User: The target is the thiol-disulfide oxidoreductase YkuV from Bacillaceae: MQLRESIPDLSGATNWLHQEIRKEELEHGLPVLIHFWSVSCDSCKRNIPVLNSVMEAHKGKIQVIAVHMPRSEKDKDLKQVIQQAQKYNIVQPIAIDDQYSLAHSFSVRTVPAYFLFDGEGQLRYKQTSGSARLLKKRIERFVD

The starting antibody Fv, numbered sequentially along each chain: VH: QVQLQESGPGLVKPSETLSLTCTVSGFFLSYGYYHWVRQAPGKGLEWLGVIHILGFERYNTPFTSRLTISVDTSKNQFSLKLSSVTAADTAVYYCARADGTGLSHWGQGTLVTVSS VL: EIVLTQSPDFQSVTPKEKVTITCRASQSVIRYLHWYQQKPDQSPKLLIKHVSTLASGIPSRFSGSGSGTDFTLTINSLEAEDAATYYCQQNYNGLYTFGQGTKLEIK

Advisor: All structures and outcomes here are computed predictions, and none has been confirmed by experiment.

User: What does light N93L do?

Advisor: It is predicted to boost binding, and this mutant becomes the current lead. In CDR-L3, asparagine only grazes target K59 and V91, whereas leucine rests against both. A nonpolar side chain probably suits the valine and the lysine's carbon stem better.

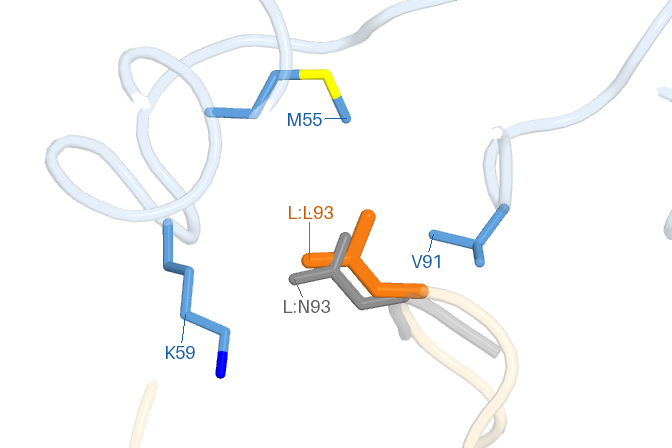
Light N93L beside target M55, K59 and V91, with the old side chain gray, the new one orange and target residues blue. Throughout, dashed lines are the polar contacts of just the one model drawn; the text goes by what most predictions agree on, which may be fewer bonds.

User: What about light H50N?

Advisor: The swap is predicted to diminish binding, so histidine stays in CDR-L2. Its ring lies against target I21 and E25. Asparagine hydrogen-bonds to target Q19 and E25 but leaves I21, and light N91 loses its backbone hydrogen bond to Q19. The new bonds apparently don't repay those losses.

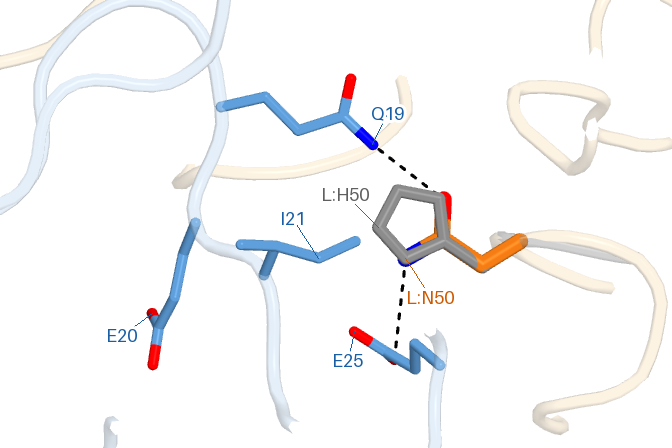
Light H50N with target Q19, I21 and E25.

User: And heavy L54N?

Advisor: Predicted binding diminishes sharply, and leucine is kept. This CDR-H2 residue nestles against target L78, K79 and I82, a helical patch that probably favors a greasy partner over an amide. The mutant cannot be placed reliably on the target.

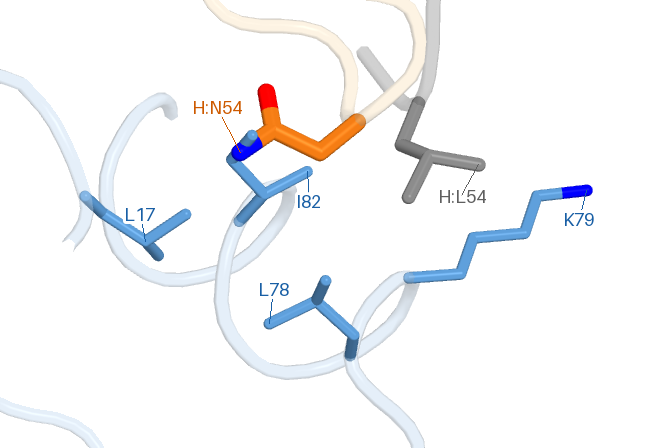
Heavy L54N overlaid on the earlier pose, near target L78, K79 and I82.

User: How do heavy H52R and light G94S fare together?

Advisor: They are predicted to diminish binding greatly, and both are dropped. Heavy H52 leans on target I82, and light G94 skims target V91. Arginine's charge or either added bulk may fit poorly, but the mutant's placement is uncertain and neither swap is isolated.

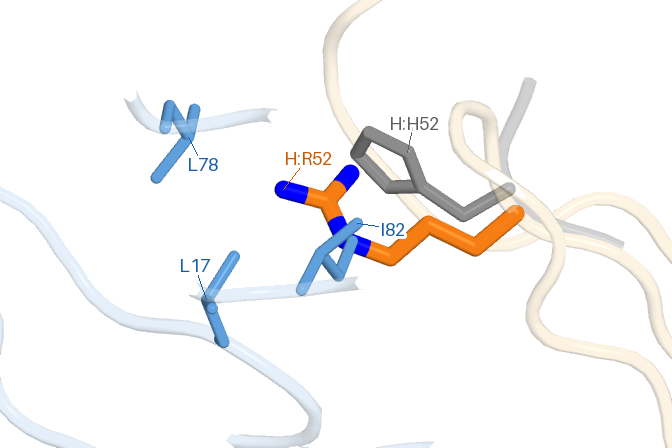
Heavy H52R superimposed on the earlier pose, with target L17, L78 and I82.

User: What happens with light L93F?

Advisor: Binding is predicted to diminish, so leucine remains. Phenylalanine keeps the contacts with target K59 and V91 and adds M55, so the contacts don't explain the decline.

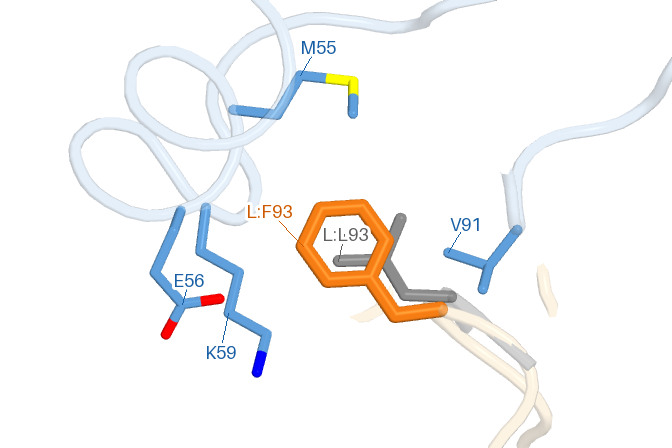
Light L93F among target M55, K59 and V91.

User: And heavy T101K?

Advisor: This swap is predicted to boost binding and joins the current lead. Threonine in CDR-H3 only brushes target E20, while the longer lysine forms a salt bridge with target E25. That pairing seems to outweigh the nearby positive charge of target R22 and a lost contact between heavy L54 and target I82.

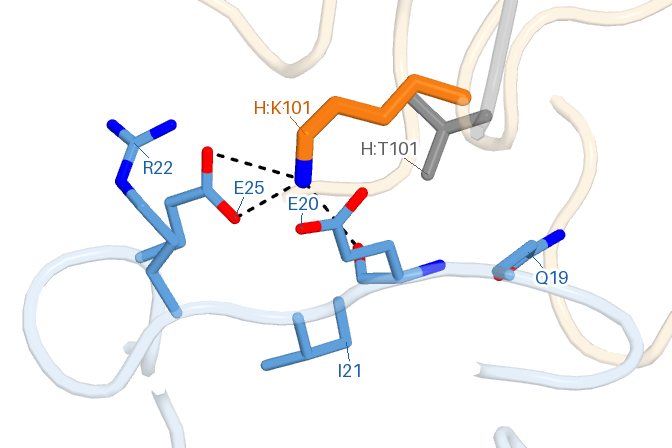
Heavy T101K with target E20, R22 and E25.

User: What about heavy E57S with light Y92E?

Advisor: The pair is predicted to diminish binding steeply and is discarded. In the current lead, the heavy E57 backbone hydrogen-bonds to target Q86, while light Y92 covers target K59 and G60 and bonds to the G60 backbone. Losing the tyrosine is a plausible cause, but the swaps come together and yield no dependable structure.

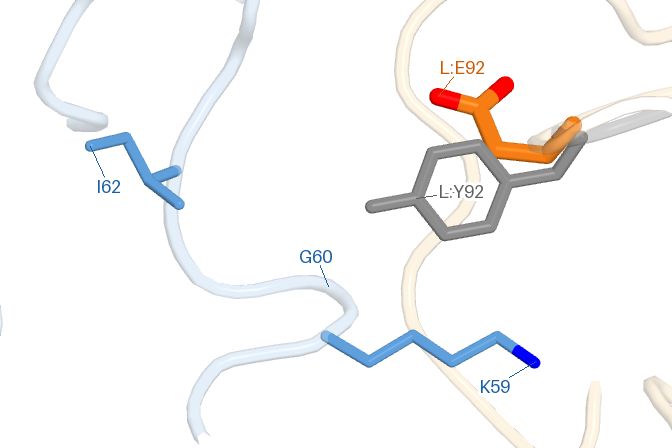
Light Y92E laid over the earlier pose, beside target K59, G60 and I62.

User: How does heavy F56D do?

Advisor: It diminishes predicted binding, so phenylalanine stays. The CDR-H2 ring spans target H18, I82 and Q86, whereas aspartate retains only I82. Hydrogen bonds from heavy Y33 to target H18 and from heavy E57 to target Q86 also vanish, suggesting that the ring steadies its neighbors.

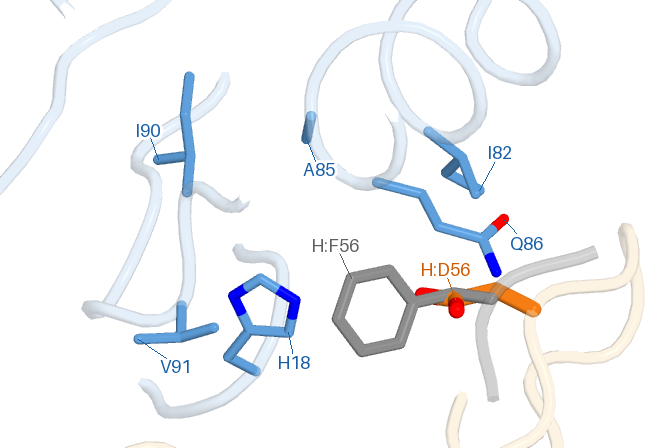
Heavy F56D facing target H18, I82 and Q86.

User: And light L93Y?

Advisor: Predicted binding is about unchanged, and leucine is retained. Leucine here touches target K59, V91 and Q92. Tyrosine meets target M55, Q92 and P93 and hydrogen-bonds to the V64 backbone, while light Y92 stops resting on target G60. The trade appears even.

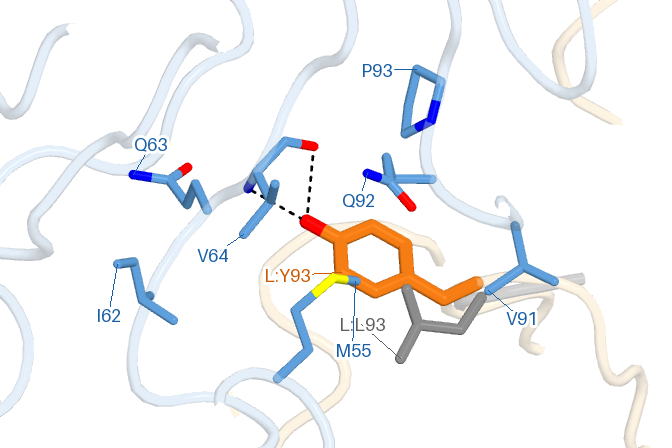
Light L93Y near target M55, V64, Q92 and P93.

User: What does heavy Y31F do?

Advisor: Removing the hydroxyl is predicted to diminish binding, so the current lead stands. Tyrosine in CDR-H1 sits against target L78, which phenylalanine hardly reaches. Light N91 also loses its hydrogen bonding to target Q19, while heavy L54 regains target I82, perhaps reflecting a shift of the whole Fv.

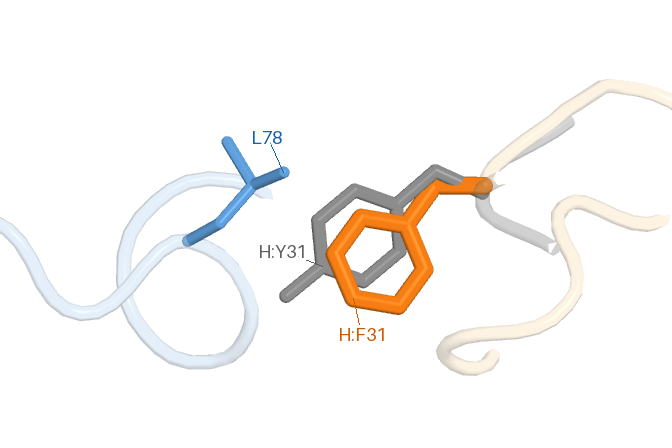
Heavy Y31F beside target L78.

User: What about heavy F56N plus light N91T?

Advisor: Together they are predicted to diminish binding severely, and neither is kept. They replace the ring lying on target H18, I82 and Q86 and the CDR-L3 amide bonded to target Q19. Either loss could matter, and the modelled complex is too uncertain to show new contacts.

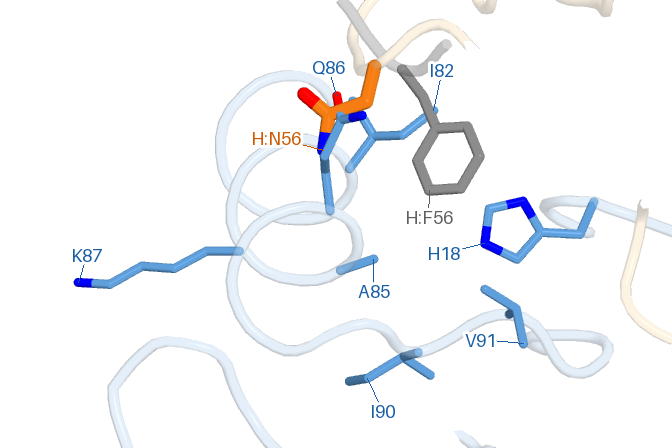
Heavy F56N set onto the earlier pose, with target H18, I82 and Q86.

User: And heavy Y31N with light T53Y?

Advisor: This mutant is predicted to boost binding, and both swaps enter the current lead. Heavy N31 gives up target L78 and finds no lasting partner, and light N91 loses a hydrogen bond to target Q19. In CDR-L2, threonine only skirts target R22 and E25, while tyrosine settles against E25. That may drive the gain, but neither swap is tried alone.

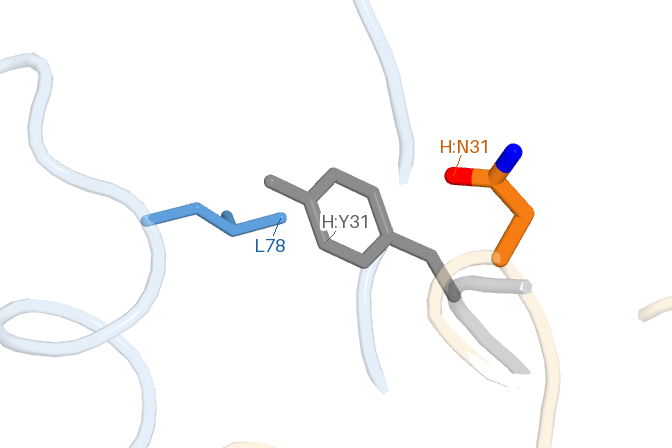
Heavy Y31N with target L78.

User: What if heavy K101T restores the threonine?

Advisor: The reversal is predicted to diminish binding greatly, so lysine stays. Its salt bridge to target E25 and hydrogen bond to the target E20 backbone give way to a faint touch on E20, and light Y32 loses target I21. This supports the inference that length and positive charge matter here.

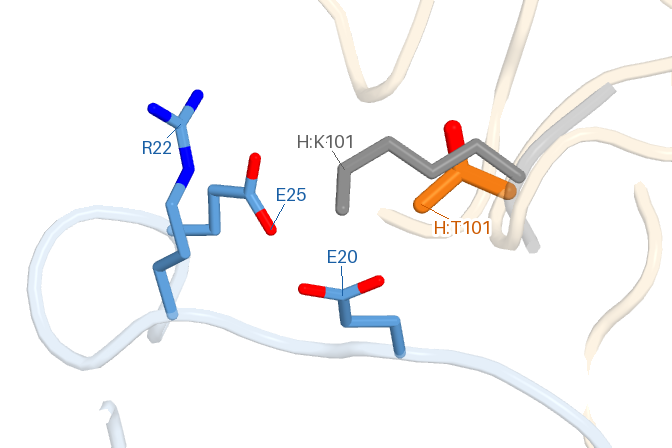
Heavy K101T near target E20, R22 and E25.

User: How about heavy L54V?

Advisor: Valine is predicted to diminish binding and is not adopted. Leucine reaches target L78 and K79, whereas valine contacts K79 and I82. Being nonpolar seems insufficient without leucine's reach.

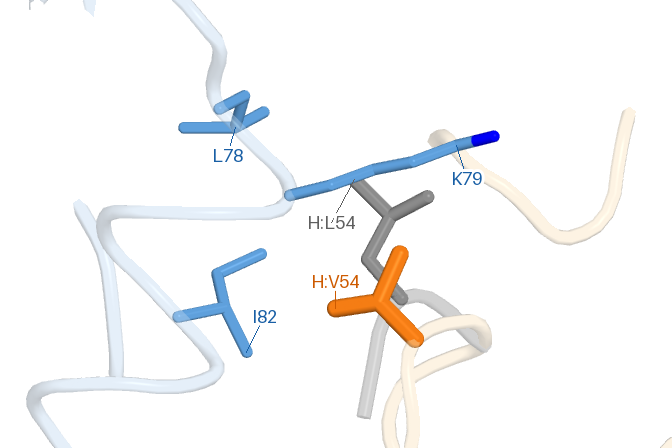
Heavy L54V alongside target L78, K79 and I82.

User: And light Q27D?

Advisor: Predicted binding holds roughly level, so glutamine remains. It only glances off target K59 from CDR-L1, and aspartate makes no stable contact despite its complementary charge. Light N91 regains a hydrogen bond to target Q19 without evident benefit.

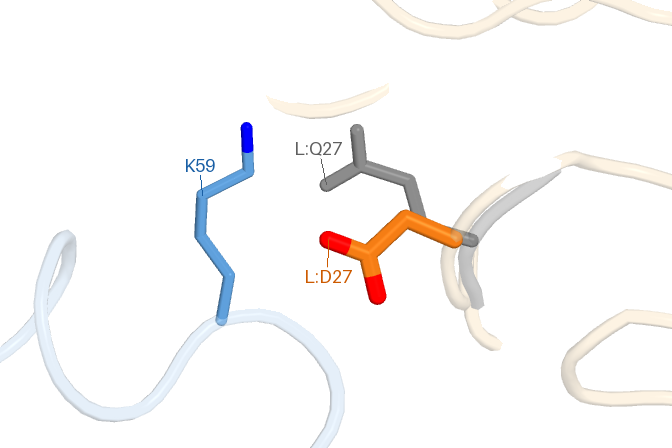
Light Q27D with target K59.

User: What does heavy E57Q do?

Advisor: It leaves predicted binding much the same, and glutamate is kept. Both residues hydrogen-bond to target Q86 through their own backbone, which probably explains why the charge matters little.

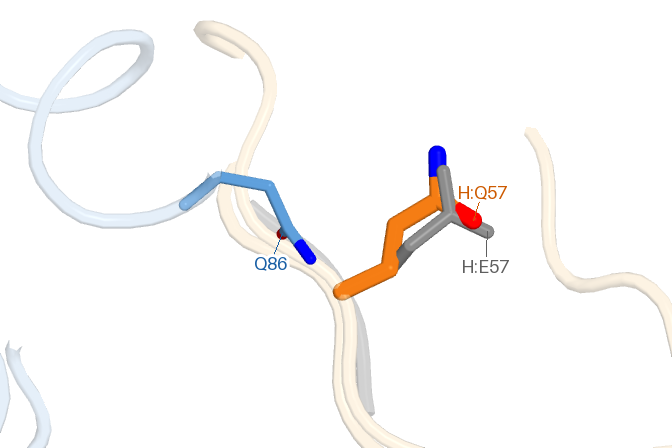
Heavy E57Q beside target Q86.

User: Which design is best overall, and what does this target want?

Advisor: The best carries heavy Y31N and T101K with light T53Y and N93L, which together are predicted to boost binding greatly over the start, with a confidently modelled interface: VH: QVQLQESGPGLVKPSETLSLTCTVSGFFLSNGYYHWVRQAPGKGLEWLGVIHILGFERYNTPFTSRLTISVDTSKNQFSLKLSSVTAADTAVYYCARADGKGLSHWGQGTLVTVSS VL: EIVLTQSPDFQSVTPKEKVTITCRASQSVIRYLHWYQQKPDQSPKLLIKHVSYLASGIPSRFSGSGSGTDFTLTINSLEAEDAATYYCQQNYLGLYTFGQGTKLEIK

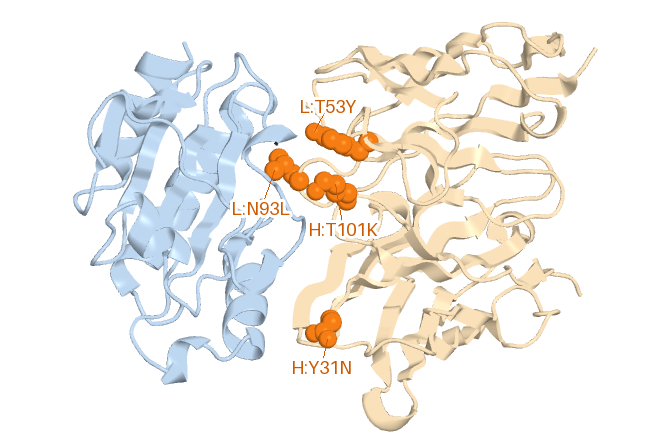
The final complex, with the target pale blue, the binder pale orange and side chains that differ from the start as orange spheres.

The predictions favor leucine at heavy 54 against target L78 and K79, an aromatic ring at heavy 56 across target H18, I82 and Q86, and a long, positive side chain at heavy 101 for target E25. Near target K59 and V91, light 93 suits leucine, with tyrosine comparable and phenylalanine poorer. Light H50 is preferred over asparagine beside target E25, where light Y53 is favored in combination with heavy N31.

Heavy H52 and light N91 and Y92 look worth preserving, though the evidence comes from paired swaps. Heavy Y33 on target H18 and light I30 and R31 on target E27 also carry the modelled interface but are untested. Heavy 57 and light 27 tolerate the conservative swaps tried. The predictions argue against small polar residues at heavy 54 and 56, against shortening heavy 54 or 101, and against assuming that an extra contact or hydrogen bond is an improvement.